Client: What chemical problem does this site pose? The target is a response regulatory domain-containing protein from unclassified Elusimicrobiota.

Target sequence: MEKKLLVIDDNDEYRGLMLQYFSGKGYIVDAVCSGRQGVEKALLGRPDIIILDAMMPRFSGVEVLRELQVDELTSSIPVLLVSGHAFDDGIKTLFCLEPNCADFLPKSADLAPLHRKIEECLSKW

Starting binder: SNQMIKITKILIKENAAAVKWNDEQQIKIEAKDAHPKDDAQYQEYLIKFTEADVRKYAAIRLLDKLQ

Modelled complex:
């Protein structure tokens, strides 16, 4: 049983790192570089979970969260937010007011913690 | 309740400067040419925009729950 992972991150290097790592773990991985592409891919691909960059120009992470809630085909897909900037806990709490936001994690070159969180989220659904 | 609506409107008013700033940054981001991801000034804009944007949508969500 292969799980579908959608990565939405405009950083080419980090997107490539996640694609390589999670494909090697047996996920079917789709990776896009913008929030608009991300919403479109979520509708067409119906991923089991989304990894979303919180900081993107023009169509930010919170806007992606809300747009995914508009369509019932995508509204139940859990989203894990990641960021290279250390936002304070108050800001992270505000992101997780969105019902599809499962957690907010720091970006790291070590993807093992993200992988564990993905497995945890998938086991709950 | 009328009390929760009043509280939410106060929260939105207190965030009015953040909403205005967010709209102004959106215009600046859309008007700019492509920026290097490692530009410190561009990164500062993205951080502040992100904070303002999530505060805006949090206020909207709280108001929606009261309606």
């Amino acid at each position: 049983m292969e799980k579908k992972l959608l990565v939405i991150d405009d950083n080419d290097e980090y997107r490539g790192l996640m694609l390589q790592y999670f494909s090697g773990k047996g996920y079917i991985v789709d990776a896009v570089c913008s929030g608009r592409q991300g919403v479109e891919k979520a509708l067409l691909g119906r991923p089991d979970i989304i990894i979303l960059d919180a900081m993107m120009p023009r169509f930010s992470g919170v806007e992606v969260l809300r747009e995914l809630q508009v369509d019932e085909l995508t509204s139940s897909i859990p989203v894990l937010l990641v960021s290279g900037h250390a936002f304070d806990d108050g800001i992270k709490t505000l992101f997780c007011l969105e019902p599809n936001c499962a957690d907010f994690l720091p970006k790291s070159a070590d993807l093992a913690p993200l992988h564990r969180k993905i497995e945890e989220c998938l086991s709950k659904w | 309740s009328n009390q929760m609506i009043k509280i939410t409107k106060i929260l939105i008013k207190e965030n009015a400067a953040a909403v205005k700033w967010n709209d102004e940054q959106q215009i600046k981001i859309e008007a700019k040419d492509a920026h290097p991801k490692d530009d410190a000034q561009y990164q500062e804009y993205l951080i502040k925009f992100t904070e303002a944007d999530v505060r805006k949508y949090a206020a909207i969500r709280l108001l929606d729950k009261l309606q």

Consultant: The binder must cover a greasy patch while accommodating charges of both signs around it. The target's M55, V62, F87, I91, L94 and F95 are hydrophobic, with acidic D10, E63 and E98 and basic R58 and R66 nearby. The binder meets them mainly with its second helix. Nothing here is measured in a lab: structures and outcomes alike are computed.

Client: The first trial changes K to R at position 37 and R to K at position 55. Does the binder hold on any differently?

Consultant: Not really; the predicted hold is the same. In a binder loop, R37 keeps lysine's salt bridge to the target's D10 and adds contact with N11. On the second helix, K55 grazes the target's I91 and L94, as arginine does. Both mutations conserve charge, and the starting binder remains the working design.

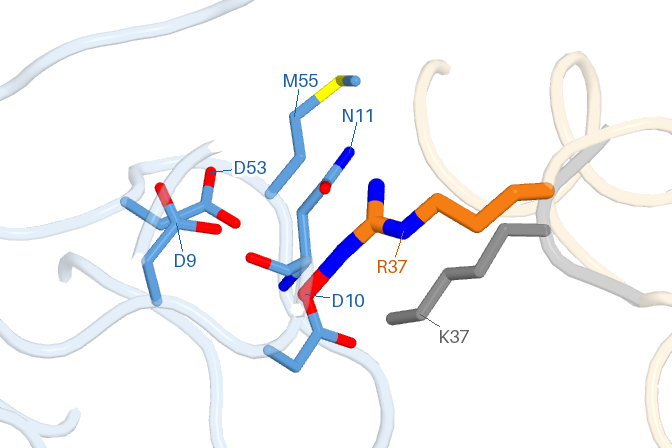
K to R at position 37 near the target's D10 and N11, with the old side chain gray, the new one orange and target residues blue. Each close-up shows one of several predicted models, with close polar atoms joined by dashes; some don't hold up in repeat predictions, and the text doesn't count them.

Client: Do E to P at position 51 and R to N at position 55 reduce affinity?

Consultant: Yes, predicted affinity falls sharply. The binder's E51 lies against the target's F87 and I91, but the variant has no reliable pose, so its contacts are unknown. Proline may disrupt the second helix, though this pair cannot separate the two effects.

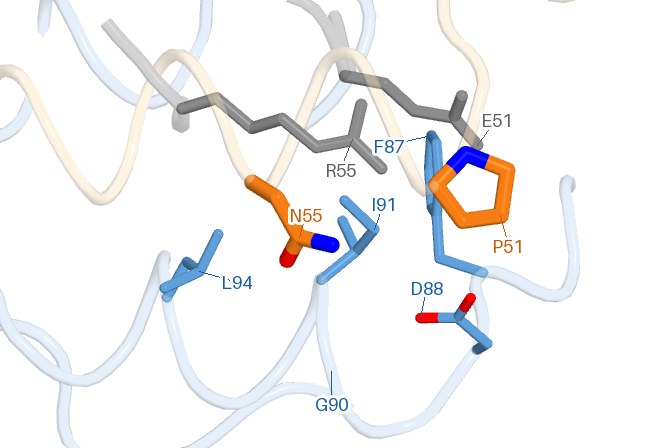
E to P at position 51 and R to N at position 55, laid onto the earlier pose near the target's F87, I91 and L94.

Client: Any binding benefit from H to K at position 35?

Consultant: No predicted benefit, no harm. Neither side chain in this binder loop keeps contact with the target. The binder's K37 loses its salt bridge to the target's D10, which suggests that link is dispensable.

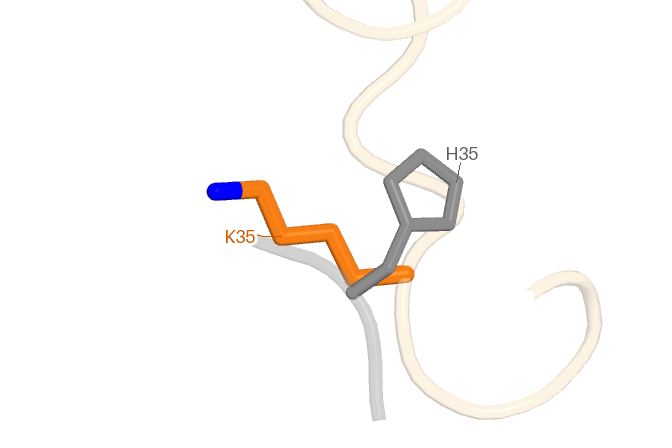
H to K at position 35, with the old binder laid onto the new pose and no target residue close enough to draw.

Client: Would K to R at position 37, alone, compromise the hold?

Consultant: Unlikely; the predicted hold stays about the same. This time arginine gives up the salt bridge to the target's D10 and only brushes N11, again with no apparent cost.

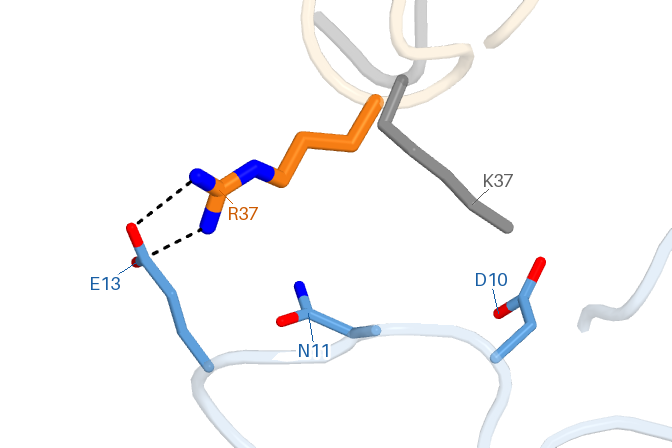
K to R at position 37 near the target's D10, N11 and E13.

Client: Is binding preserved with Q to W at position 26?

Consultant: No, predicted binding is greatly reduced. Glutamine on the binder's first helix just reaches the target's R58. A bulky indole may not fit there, but the variant's placement is too uncertain to tell.

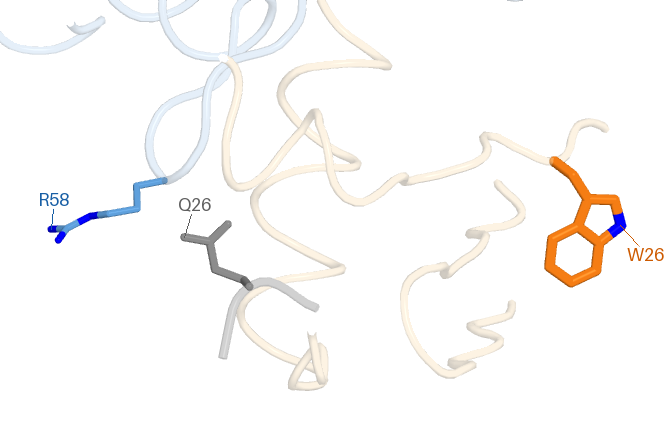
Q to W at position 26, laid onto the earlier pose beside the target's R58.

Client: Do Q to R at position 43 and D to S at position 53 bring stronger binding than the working design's?

Consultant: Yes, much stronger predicted binding. Both sit on the second helix. Q43 only skims the target's M55, whereas R43 hydrogen bonds to the backbone of G84. D53 hydrogen bonds to the target's S60 but puts a negative charge beside E63; small, neutral serine loses both the bond and that likely repulsion. The binder's Y45 also gains contact with the target's P57 and a hydrogen bond to the R58 backbone. Either mutation could be responsible, and both enter the working design.

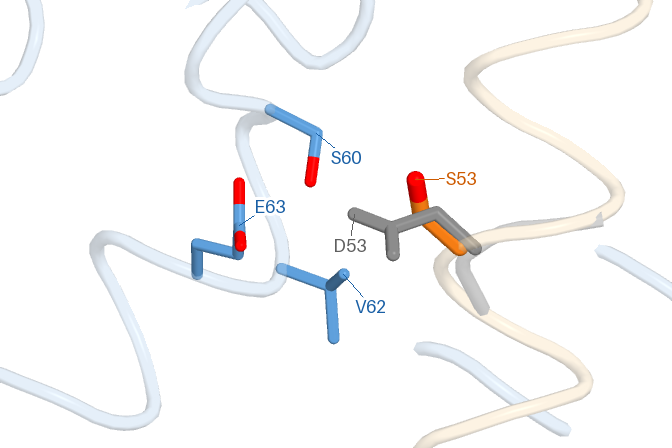
D to S at position 53 beside the target's S60, V62 and E63.

Client: With Y to F at position 45 and R to K at position 61, does the binder hold on differently?

Consultant: Yes, it is predicted to lose much of its hold. F45 lacks tyrosine's hydroxyl and loses contact with the target's P57 and R58. Further along the second helix, K61 loses arginine's hydrogen bond to the target's Q69 and salt bridge to E98, yet stays near positive R66. Keeping that repulsion without its compensation may be costly, but neither mutation is isolated.

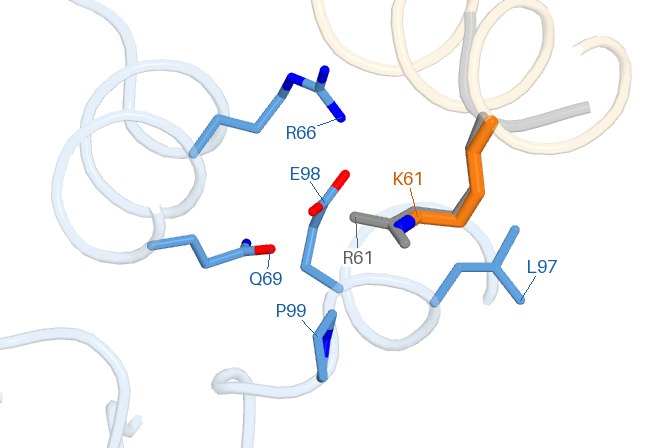
R to K at position 61 among the target's R66, Q69, L97 and E98.

Client: Do I to L at position 27 and R to Q at position 43 reduce affinity?

Consultant: Yes, by a large predicted margin. L27, on the first helix, loses isoleucine's light touch on the target's R58. Q43 gives up the bond to the target's G84 backbone, and the binder's Y45 disengages. This fits a useful role for arginine's long reach, although position 27 could contribute.

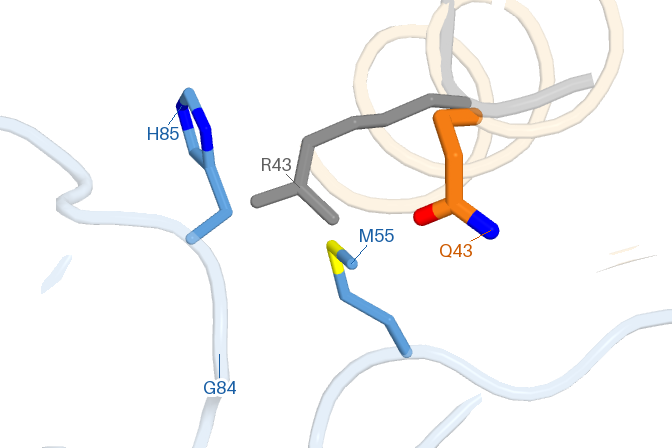
R to Q at position 43 near the target's M55, G84 and H85.

Client: Any benefit from L to F at position 46?

Consultant: None; it is a large predicted liability. Leucine on the second helix nestles against the target's M55, M56 and P57, while phenylalanine only grazes M55. The binder's Y45 and F49 lose contacts too. The rigid ring probably fits poorly, despite being hydrophobic.

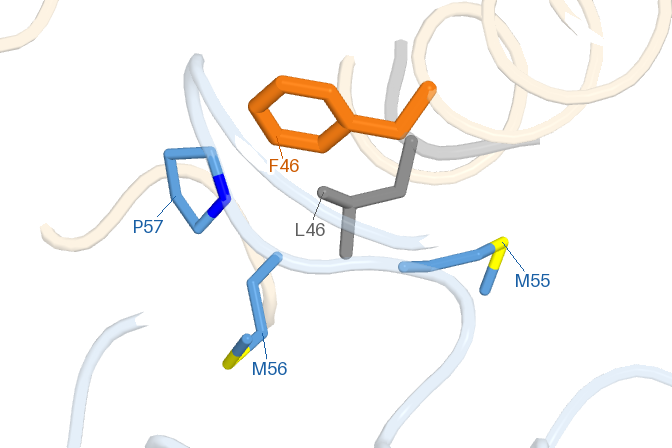
L to F at position 46 against the target's M55, M56 and P57.

Client: Would I to V at position 27 and F to L at position 49 compromise the hold?

Consultant: Yes, the predicted hold is plainly weaker. The binder's F49 covers the target's P57, R58 and S60, but neither smaller replacement keeps a steady contact. The salt bridge from the binder's E30 to R58 also goes. Together they probably leave this target loop less well covered.

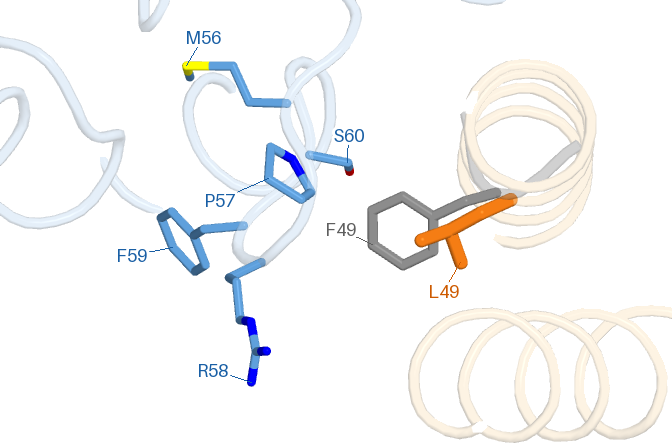
F to L at position 49 beside the target's P57, R58 and S60.

Client: Is binding preserved with E to D at position 51?

Consultant: No, predicted binding drops steeply. Glutamate rests on the target's F87 and I91, while aspartate, one methylene shorter, hardly reaches I91. The charge is unchanged, so reach probably matters, along with aspartate's poorer fit in helices.

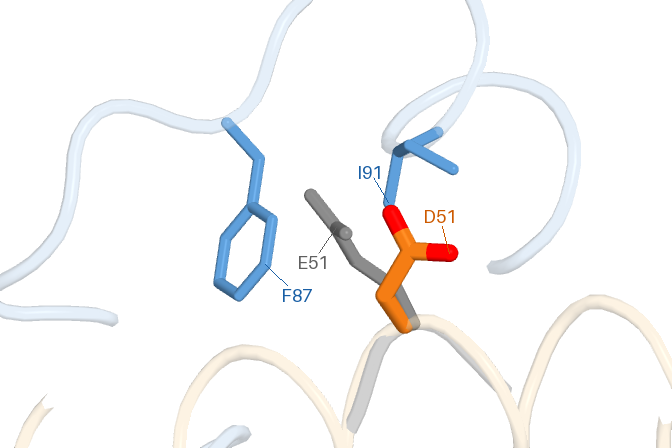
E to D at position 51 near the target's F87 and I91.

Client: Do K to A at position 56 and Y to F at position 57 strengthen binding?

Consultant: No, predicted binding weakens greatly. Position 56 has no lasting target contact either way, and F57 lies against the target's V62, E63 and R66, just as tyrosine does. The binder's Y45 loses its hydrogen bond, but the contacts do little to explain so large a drop.

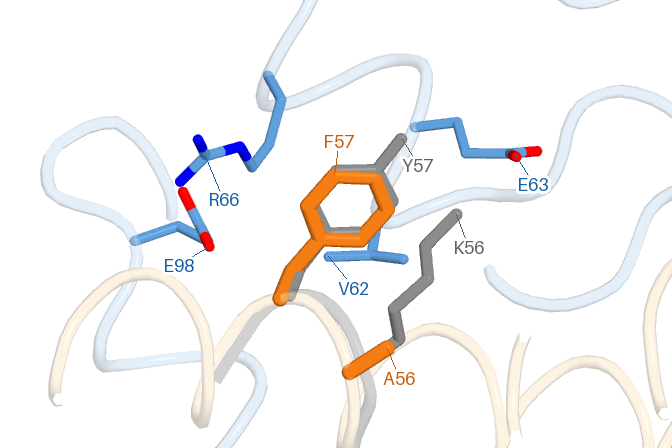
Y to F at position 57 and K to A at position 56 near the target's V62, E63 and R66.

Client: With D to P at position 23 and I to Y at position 27, does the hold change?

Consultant: Yes, the predicted hold is far weaker. The binder's D23 forms a salt bridge with the target's R58, and neither replacement stays in contact. The binder's R43 and Y45 also lose their hydrogen bonds. Lost charge pairing, proline in the first helix or tyrosine's bulk could each contribute.

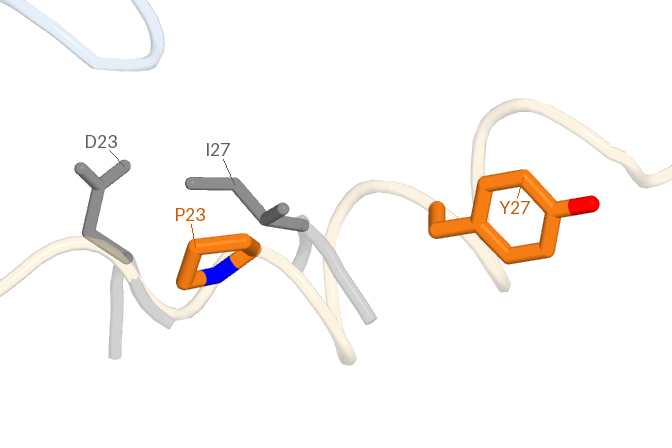
D to P at position 23 and I to Y at position 27, with the old binder laid onto the new pose and no target residue within drawing range.

Client: Does A to K at position 31 reduce affinity?

Consultant: Yes, predicted affinity is much lower, though neither residue steadily touches the target. The binder's Y45 again leaves the target's P57 and R58. A long, charged side chain may disturb how the first helix sits, but that is only an inference.

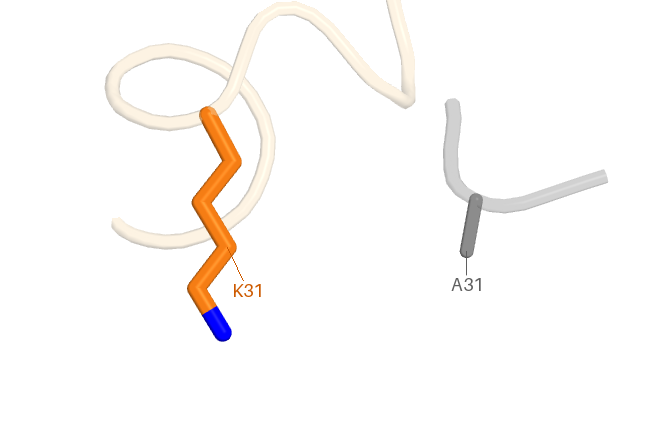
A to K at position 31, with the old binder laid onto the new pose and no target residue near enough to show.

Client: Any benefit from S to H at position 53 and R to L at position 55?

Consultant: None; the pair is a plain predicted liability. H53 hydrogen bonds to the target's S60 and presses on V62 and E63, while L55 settles against I91. The binder's R43 switches from the target's G84 backbone to H85. The added contacts bring no gain, perhaps because histidine crowds a spot that suits serine.

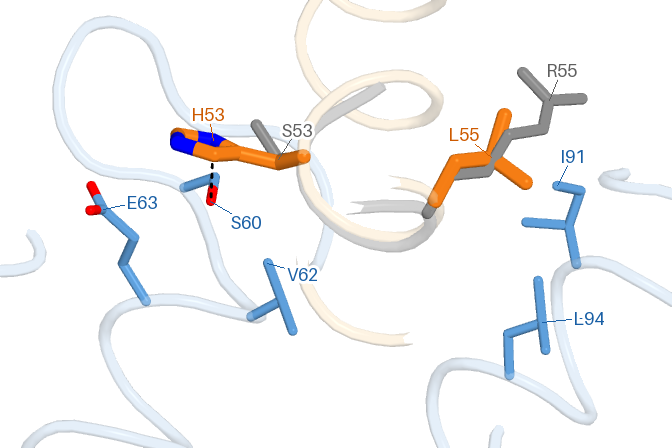
S to H at position 53 and R to L at position 55 near the target's S60, E63 and I91.

Client: Would Y to M at position 45 and R to L at position 61 compromise the hold?

Consultant: Unlikely; the predicted hold is about the same. M45 leaves the target's P57 and R58, and L61 only skims R66, L97 and E98, so neither original residue seems essential. Unlike lysine earlier, leucine sheds the positive charge beside R66, which may offset the lost salt bridge. The working design stays.

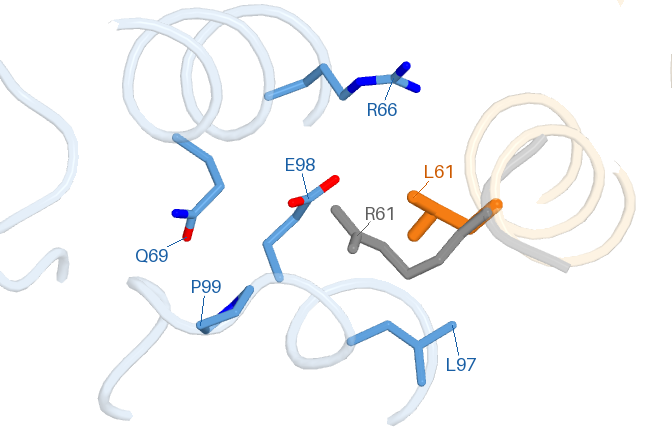
R to L at position 61 near the target's R66, L97 and E98.

Client: Is binding preserved with W to F at position 21?

Consultant: Preserved and plainly improved in the prediction, so this mutation is carried forward. Neither ring on the first helix keeps contact with the target, and the binder's Y45 even loses its contacts with P57 and R58. The contacts don't explain the gain; the smaller ring may suit the binder's own packing.

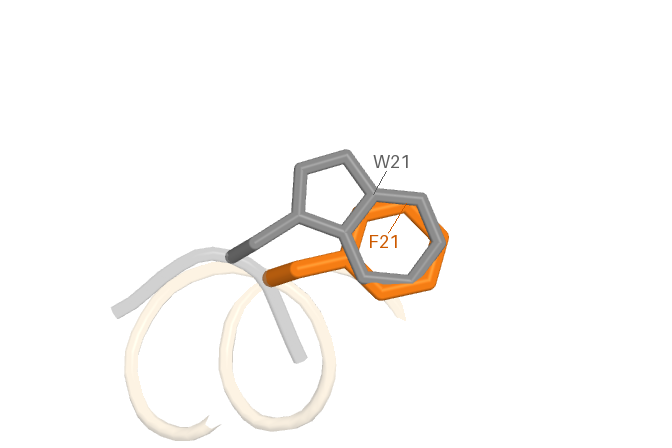
W to F at position 21, with no target residue close enough to draw.

Client: Which design comes out best overall?

Consultant: The one combining W to F at position 21, Q to R at position 43 and D to S at position 53. Its predicted interface is confident, and its predicted binding is far better than at the start.

Final binder: SNQMIKITKILIKENAAAVKFNDEQQIKIEAKDAHPKDDAQYREYLIKFTEASVRKYAAIRLLDKLQ

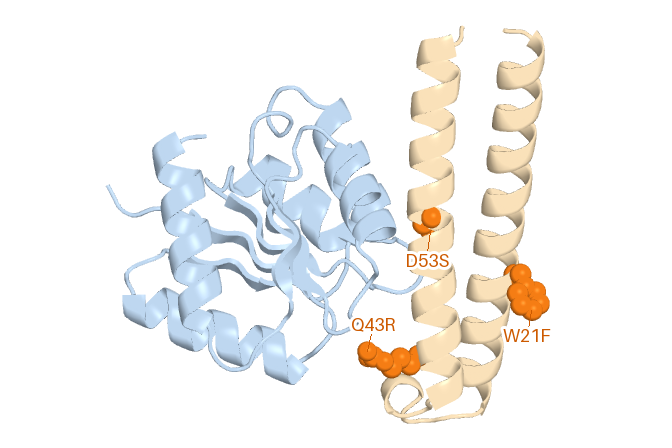
The final complex, with the target pale blue, the binder pale orange and side chains that differ from the start as orange spheres.

Client: So what does this target want from a binder?

Consultant: The predictions favor a closely fitted second helix. The binder's I47, T50, V54 and A58 cover the hydrophobic patch, though none is varied here. Leucine at 46 and glutamate at 51 have the clearest support, since even similar side chains fare badly. With evidence only from paired mutations, the predictions also favor arginine at 43 reaching the target's G84 backbone, a small neutral residue at 53 beside E63, phenylalanine at 49 and tyrosine at 57.

On the first helix, they favor keeping acidic D23 and E30 with I27 around the target's R58, and phenylalanine at 21. The binder's K37 salt bridge and Y45 contacts appear optional. The predictions argue against tryptophan at 26 and lysine at 31 and, less certainly, against proline in either helix or an uncompensated positive charge beside the target's R66.